The target was the immunity protein Imm1 from Pseudomonadota.

Target sequence: MPHVIQMTLDDRLLDISAPGPWARALDLMQSTSRFELWVSVPDGPSMCMLRNGESAWLMYLREPGDSGFRSVGDTHRPGVEVFTLGNGQVDEYPRAWCIDLAQCLQALVDFRDRNGARPESITWCES

Starting antibody Fv, numbered sequentially along each chain (H: heavy, L: light, target residues unprefixed): VH: EVQLLESGGGLVQPGGSLRLSCAASGFTVKNYAMSWVRQAPGKGLEWVSTIYWVLDEVYDAESVKGRFTISRDNSKNTLYLQMNSLRAEDTAVYYCAKSVIIVRGNSVPYILYPWGQGTLVTVSS VL: QSALTQPRSVSGSPGQSVTISCTGTRSDGGRIDFESWYQQHPGKAPKVIIYDDSKRPSGVPDRFSGSKSGNTASLTISGLQAEDEADYYCSAFEDVDELFGGGTKVTVL

This is the structural model for those sequences.
Amino acid sequence: MPHVIQMTLDDRLLDISAPGPWARALDLMQSTSRFELWVSVPDGPSMCMLRNGESAWLMYLREPGDSGFRSVGDTHRPGVEVFTLGNGQVDEYPRAWCIDLAQCLQALVDFRDRNGARPESITWCES
Amino acid sequence: EVQLLESGGGLVQPGGSLRLSCAASGFTVKNYAMSWVRQAPGKGLEWVSTIYWVLDEVYDAESVKGRFTISRDNSKNTLYLQMNSLRAEDTAVYYCAKSVIIVRGNSVPYILYPWGQGTLVTVSS
Amino acid sequence: QSALTQPRSVSGSPGQSVTISCTGTRSDGGRIDFESWYQQHPGKAPKVIIYDDSKRPSGVPDRFSGSKSGNTASLTISGLQAEDEADYYCSAFEDVDELFGGGTKVTVL
Repeated sequence: MPHVIQMTLDDRLLDISAPGPWARALDLMQSTSRFELWVSVPDGPSMCMLRNGESAWLMYLREPGDSGFRSVGDTHRPGVEVFTLGNGQVDEYPRAWCIDLAQCLQALVDFRDRNGARPESITWCES
Repeated sequence: EVQLLESGGGLVQPGGSLRLSCAASGFTVKNYAMSWVRQAPGKGLEWVSTIYWVLDEVYDAESVKGRFTISRDNSKNTLYLQMNSLRAEDTAVYYCAKSVIIVRGNSVPYILYPWGQGTLVTVSS
Repeated sequence: QSALTQPRSVSGSPGQSVTISCTGTRSDGGRIDFESWYQQHPGKAPKVIIYDDSKRPSGVPDRFSGSKSGNTASLTISGLQAEDEADYYCSAFEDVDELFGGGTKVTVL
């Protein structure tokens, strides 16, 4: 049986246990311009999407405590983007890590469909 | 200023086809889940079909599955319902509605707001 | 298939209160995810009057209130007025299905 994938948007745990709730959770995510989103397998892999407007990036952890992998965007982009985490903390991350929202969406779908496997559609760099 | 205007209803024979249109203004149809809901004369509301935004997935009520197809044309900002193999029990006022996302605990309930004025489909010999 | 059960009609005199129940369970036995209450006057489109169990959209009078307990959502109209005479529908969501109750006609005597 596949693992139960959990999804949180900021500090809110969302139901994604069936096709309807999953479609609605993705609609909510797309309609929300700033967030910290996690999809996870309990005691297993997890993936974080940080979003600020059109800027977003992904972090993938193989297990709790992992140093993980981060997305690779255009490595020649200078500067940072500002992201607000679920607890209100404001962090800065390189623009070079940011990728398209469409890529982030596909990665979320792939993570869920493949029971937490690292999405192959993303270029990753080990942290 | 957000409005939905249905059209295309009329009298049709059993086994016939009809396409309903729902023209939207004040918002972009492709950025929301959109639904059709019908009401037979003197009866209650019955959900017909929904198209979701991000996954672009369609779900139909069992009573219309395989016969009705919801779709949208984003260039015309219009939602459609293609109705085939019509039956007498499909006679109803058909409403389109936009979904407003609400977050509540672990769920994402929708409000249907606004609704169009409705268009009457009569399936009769 | 899940169903939402409402009384067919309720009635009250002006100034009284009426309560409409809406009862349902998921097909798997779990709690149904109630969404909204809709008011429909004759010949008009439905209009949302209660969402998120108890919240009122702008423009809906505070004599309309909603609550939920277990598998039952309730709509209460206090201070009943002639314009409250209409049909009222509860709604819920299960898996991919939007569900409506059968509707309750409110009559103001």

Every structure and outcome here came from prediction, and no affinity was measured.

H:N106R + L:F93V was a predicted gain for binding and became the running best. H:Arg106 lay against Leu13 and formed a backbone-to-backbone hydrogen bond with Asp15, just as the asparagine had. The smaller L:Val93 still met Arg24 but gave up the phenylalanine's contacts with Gly20 and Pro21. These contacts did not explain the gain, and neither replacement could be credited alone.

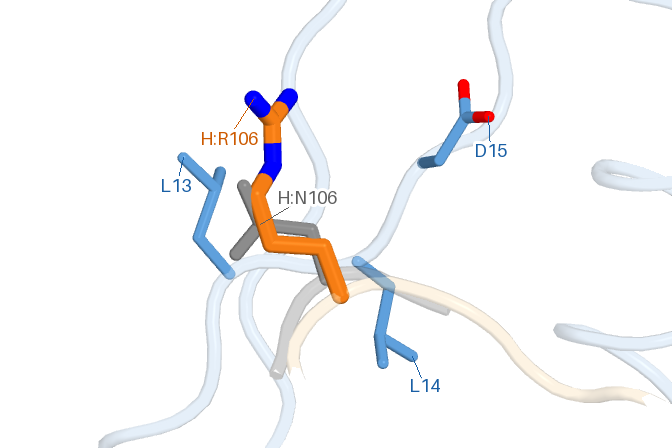
H:N106R beside target Leu13, Leu14 and Asp15, with the old side chain gray, the new one orange and the target's residues blue. The close-ups each come from a single predicted structure, whose polar contacts are dashed; a bond that most other predictions lack is treated as absent in the text.

H:Y59F + H:V103F + H:R106A made the design bind far worse in the prediction. H:Phe59 settled against Pro19, Gly20 and Ala23, where tyrosine had only grazed Pro19. However, H:Phe103 kept Leu28 while losing Arg12, H:Ala106 lost the backbone bond to Asp15, and H:Gly105 lost its bond to Arg12. Loosening the hold on this target loop probably outweighed the added contacts, which included light-chain salt bridges to Arg24.

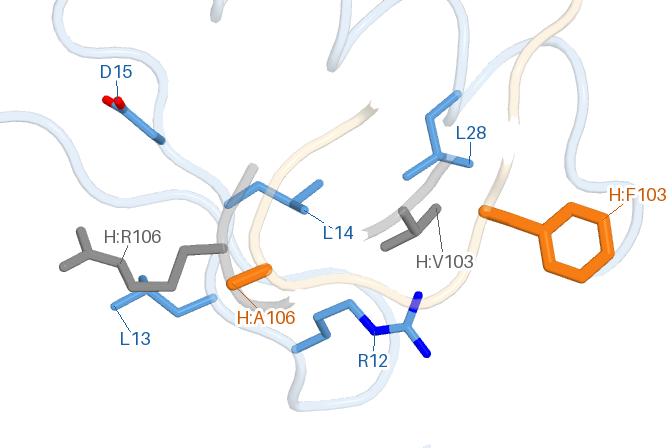
H:V103F + H:R106A with target Arg12, Leu13, Leu14, Asp15 and Leu28.

When H:Y52R + H:L55A + H:Y110L was introduced, the computed verdict for binding was severe impairment. H:Arg52 formed a salt bridge with Asp27 but surrendered the tyrosine's packing and hydrogen bond with Arg24. H:Ala55 no longer reached Ala23 or Leu26, and H:Leu110 lacked the hydroxyl to bond with Asp27. The new charge pair apparently could not make up for the poorer fit along the target helix.

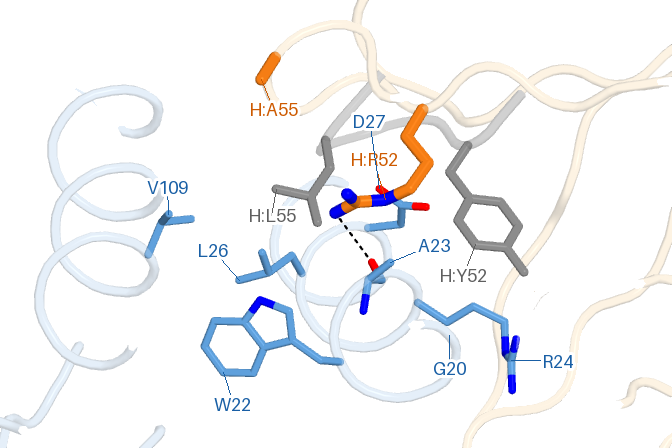
H:Y52R + H:L55A near target Ala23, Arg24, Leu26 and Asp27.

With the binder carrying H:V103L + H:P109I, its predicted affinity rose, and this variant became the running best. H:Leu103 retained the valine's contacts with Arg12 and Leu28 and also reached Leu14. H:Ile109, like the proline, only brushed Arg24. Better filling of the hydrophobic patch between the target's loop and helix was a plausible cause, although the replacements were not tested separately.

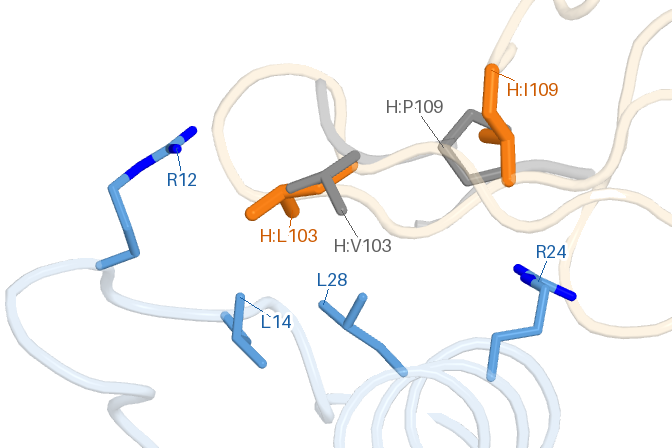
H:V103L + H:P109I with target Arg12, Leu14, Arg24 and Leu28.

The H:Y52H + H:Y110I variant was predicted to be a far worse binder than the running best. It removed the tyrosines that had hydrogen-bonded to Arg24 and Asp27, respectively, and had both rested against Arg24. The complex could not be modelled reliably, so the new contacts were unknown and the loss of those interactions was only a possible explanation.

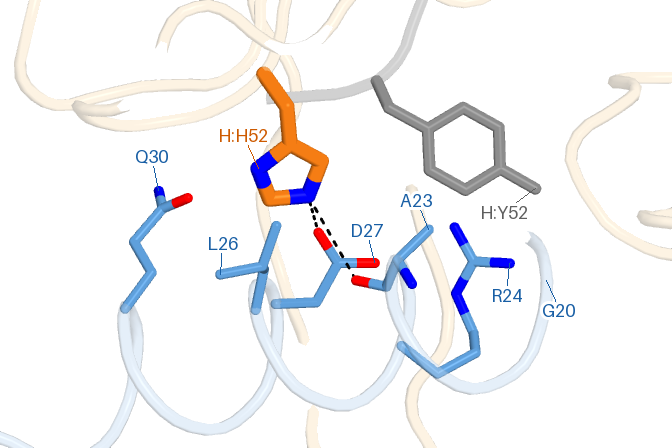
The site of H:Y52H, near target Ala23, Arg24 and Asp27.

Modelled binding under H:Y52G + H:G105D was greatly impaired. With no side chain, H:Gly52 left Ala23 and Arg24 and barely reached Asp27. H:Asp105 only skimmed Arg12, losing the glycine's backbone hydrogen bond and forming no salt bridge despite the opposite charges. Glycine may have allowed a loop shape that aspartate disfavored, though the missing tyrosine ring could also have accounted for the result.

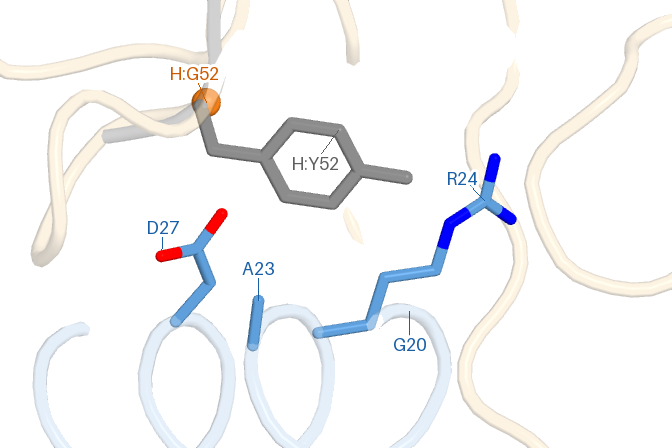
H:Y52G with target Gly20, Ala23, Arg24 and Asp27.

H:Y52N + L:V93D was a loss for predicted binding. H:Asn52 made only glancing contact with Ala23 and Asp27 and did not reproduce the hydrogen bond to Arg24. L:Asp93 hardly met Arg24, against which the valine had rested. Short polar side chains seemed to be poor substitutes for packing around this arginine, even when one carried a complementary charge.

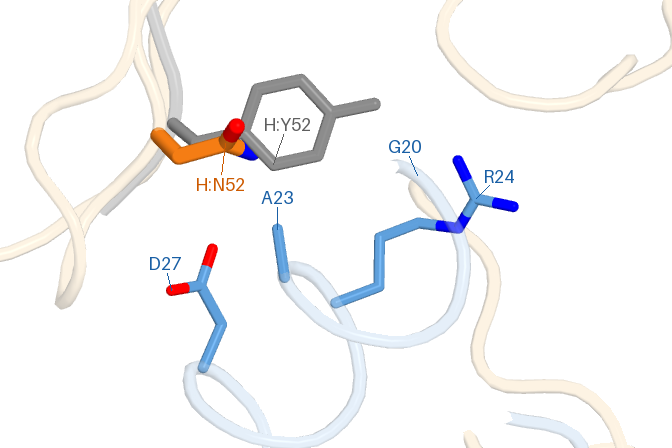
H:Y52N with target Gly20, Ala23, Arg24 and Asp27.

H:L55V + H:Y110P left the design's computed binding about the same, and it was not carried forward. H:Val55 preserved the leucine's hydrophobic contacts with Ala23 and Leu26. H:Pro110 stayed against Arg24 without the tyrosine's hydrogen bond to Asp27, while H:Tyr52 picked up contact with Asp27 and H:Ile101 with Arg24. That hydrogen bond therefore looked dispensable, perhaps because neighboring residues could adjust.

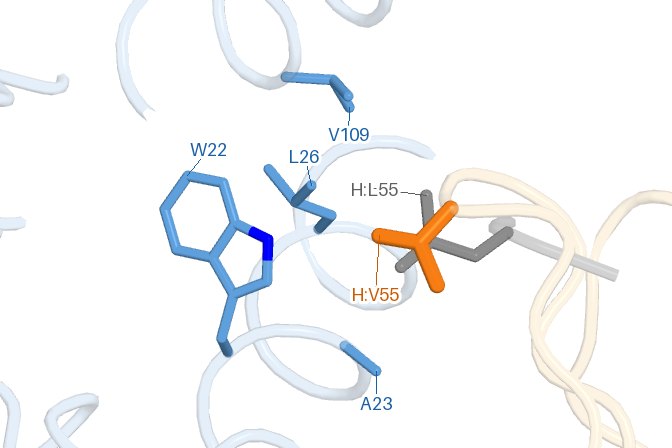
H:L55V among target Trp22, Ala23, Leu26 and Val109.

Once H:V54P + H:I101L + H:R106L was introduced, the prediction was a large impairment of binding. No dependable placement of the binder emerged, so the new contacts could not be read. Previously, H:Val54 had touched Leu26, Asp27, Gln30 and Leu105, H:Ile101 had met Asp27 and Leu28, and H:Arg106 had held Leu13 and Asp15. Proline lacks an amide hydrogen and might have broken the valine's backbone bond to Asp27, but the cause remained uncertain.

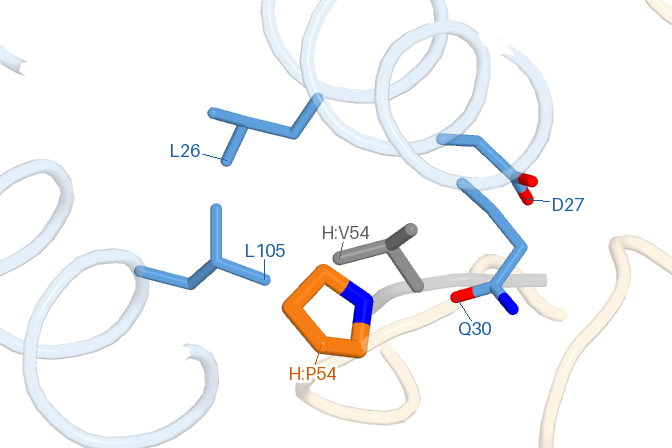
The site of H:V54P, with target Leu26, Asp27, Gln30 and Leu105.

When the binder carried H:R106H + H:Y110W, its expected affinity fell. H:His106 kept the backbone pairing with Asp15 but exchanged packing against Leu13 for a hydrogen bond to that residue's backbone. H:Trp110 remained on Arg24 without bonding to Asp27. Since the proline variant had tolerated losing that bond, the histidine or the bulk of the tryptophan seemed a likelier cause.

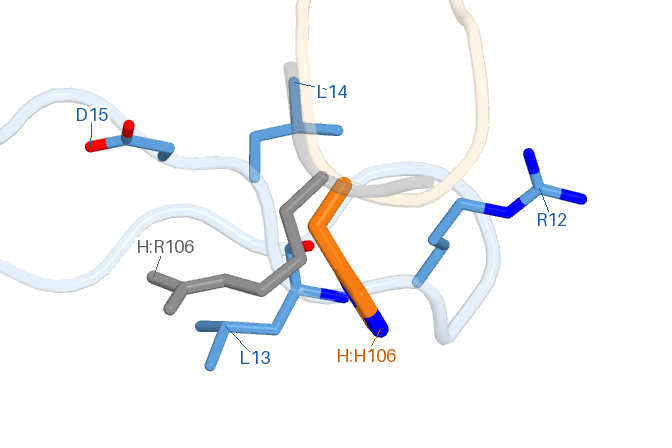
H:R106H beside target Arg12, Leu13, Leu14 and Asp15.

The H:L55W + H:Y59V variant was modelled as a much worse binder than the running best. H:Trp55 lay against Gln106 instead of Ala23 and Leu26, and H:Val59 lost the tyrosine's faint contact with Pro19. Nearby, H:Tyr52 lost both its packing and its hydrogen bond with Arg24. The indole was probably too large for the leucine's site and may have displaced its neighbors.

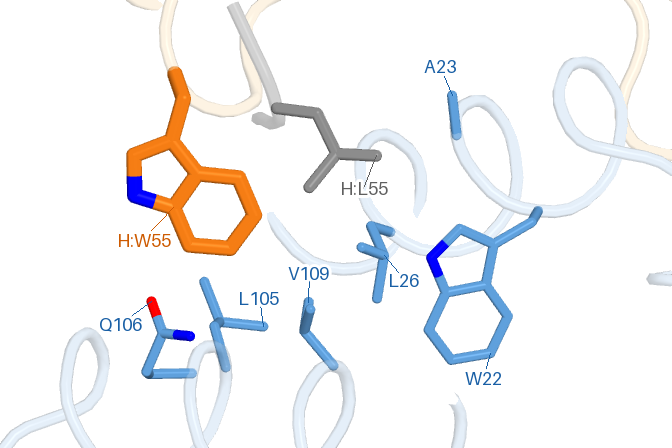
H:L55W near target Ala23, Leu26, Leu105 and Gln106.

Predicted binding under H:W53Y + H:Y110H was roughly preserved, and the running best stayed in place. H:Tyr53 kept the backbone hydrogen bond to Asp27 and the contact with Gln30, but shed the tryptophan's packing against Asp27 and Ser31. H:His110 lost the bond to Asp27 and only grazed Arg24. Neither original ring appeared essential, although new contacts, such as H:Leu55 with Val109, may have compensated.

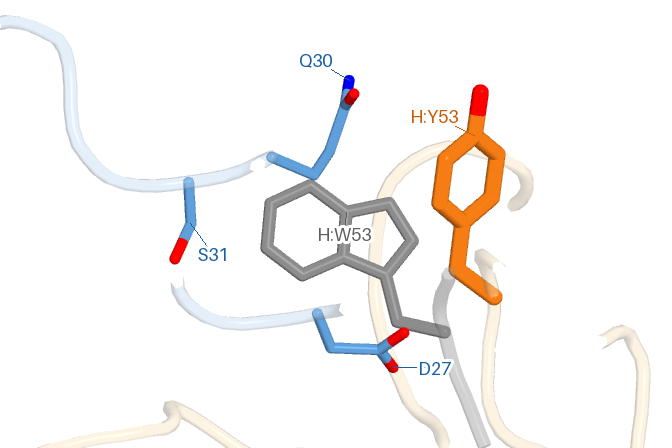
H:W53Y with target Asp27, Gln30 and Ser31.

H:Y110Q + L:D95Q was a large loss for computed binding. L:Asp95 had hydrogen-bonded to the backbone of Gly20 and, through its own backbone, to Arg24, whereas L:Gln95 merely brushed Ala18. H:Gln110 kept contact with Arg24 but not the bond to Asp27, and H:Leu103 came off Leu28. Because other variants had tolerated losing H:Tyr110, suspicion fell mainly on the missing light-chain hydrogen bonds.

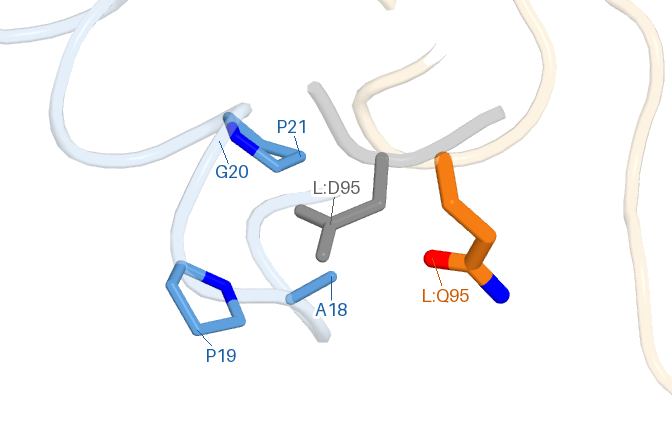
L:D95Q beside target Ala18, Pro19, Gly20 and Pro21.

H:R106E + L:V93L made the design bind worse, according to the prediction. H:Glu106 retained the contacts with Leu13 and Asp15, and L:Leu93 met Arg24 as the valine had. Elsewhere, H:Tyr110 lost its bond to Asp27, a change tolerated before. The contacts offered no clear explanation, leaving the charge reversal and the larger leucine as possibilities.

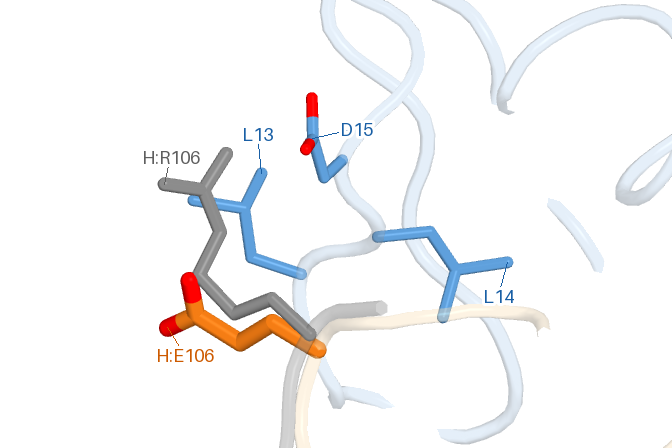
H:R106E beside target Leu13, Leu14 and Asp15.

When H:N31D + H:W53A + L:E35V was introduced, the predicted verdict for binding was improvement, and the variant became the running best. H:Asp31 made a backbone hydrogen bond to Gln30, where asparagine had made no lasting contact. H:Ala53 gave up the tryptophan's packing against Asp27, Gln30 and Ser31 but kept the backbone bond to Asp27. Neither L:Glu35 nor L:Val35 engaged the target steadily. H:Tyr52, H:Ile101 and H:Val108 gained contacts with Asp27, Arg24 and Leu14, respectively, while H:Tyr110 largely disengaged. Removing the bulky ring may have let the loops settle differently, but no replacement was isolated.

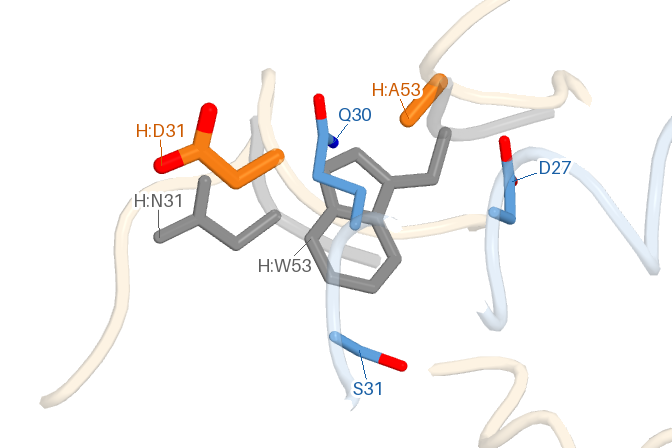
H:N31D + H:W53A with target Asp27, Gln30 and Ser31.

With H:T28L + H:R106N + H:Y110E in the binder, modelled affinity fell. H:Leu28, like the threonine, had no stable contact with the target, and H:Asn106 kept the arginine's contacts with Leu13 and Asp15. H:Glu110 turned a marginal contact with Arg24 into a salt bridge, while H:Val108 traded Leu14 for Leu28. The contacts did not account for the decline, though it fitted a preference for H:Arg106.

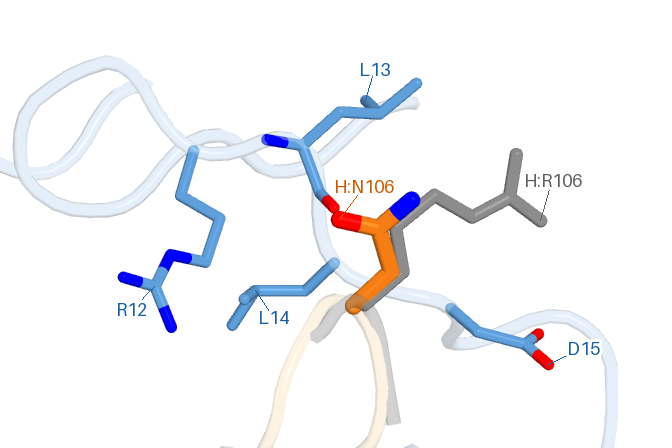
H:R106N beside target Arg12, Leu13, Leu14 and Asp15.

The overall best design carried H:N31D + H:W53A + H:V103L + H:N106R + H:P109I + L:E35V + L:F93V. It was predicted to bind far better than the start, with a confidently modelled interface.

Final sequence: VH: EVQLLESGGGLVQPGGSLRLSCAASGFTVKDYAMSWVRQAPGKGLEWVSTIYAVLDEVYDAESVKGRFTISRDNSKNTLYLQMNSLRAEDTAVYYCAKSVIILRGRSVIYILYPWGQGTLVTVSS VL: QSALTQPRSVSGSPGQSVTISCTGTRSDGGRIDFVSWYQQHPGKAPKVIIYDDSKRPSGVPDRFSGSKSGNTASLTISGLQAEDEADYYCSAVEDVDELFGGGTKVTVL

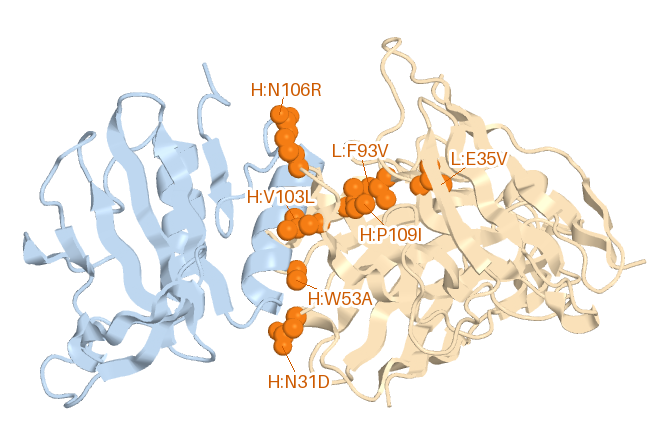
The whole final complex, with the target pale blue, the binder pale orange and the side chains that differ from the start as orange spheres.

The predictions favored a binder that held both the target helix around Ala23 to Gln30 and the loop from Arg12 to Asp15. On the helix, they favored the ring and hydroxyl of H:Tyr52 at Arg24, supported by medium-sized aliphatic side chains at H:Val54, H:Leu55, H:Ile101 and H:Val108. Backbone hydrogen bonds tied H:Ala53 and H:Val54 to Asp27, H:Asp31 to Gln30 and H:Val108 to Arg24, while the short, polar L:Asp95 secured Gly20 and Arg24. On the loop, the preferred combination was aliphatic H:Leu103 against Leu14, flexible H:Gly105 at Arg12, and H:Arg106 along Leu13 and Asp15, although the arginine's advantage went unexplained. The rings of H:Trp53 and H:Tyr110 appeared optional.

The predictions disfavored variants that replaced H:Tyr52, H:Arg106 or L:Asp95, put large aromatics in place of H:Leu55 or at heavy-chain position 103, trimmed H:Leu55 to alanine, or exchanged H:Val54 for proline. Each of these lessons was inferred from combined replacements. New salt bridges to Arg24 or Asp27 repeatedly appeared in variants with weaker predicted binding, so close packing and intact backbone hydrogen bonds looked more valuable than added charge pairs.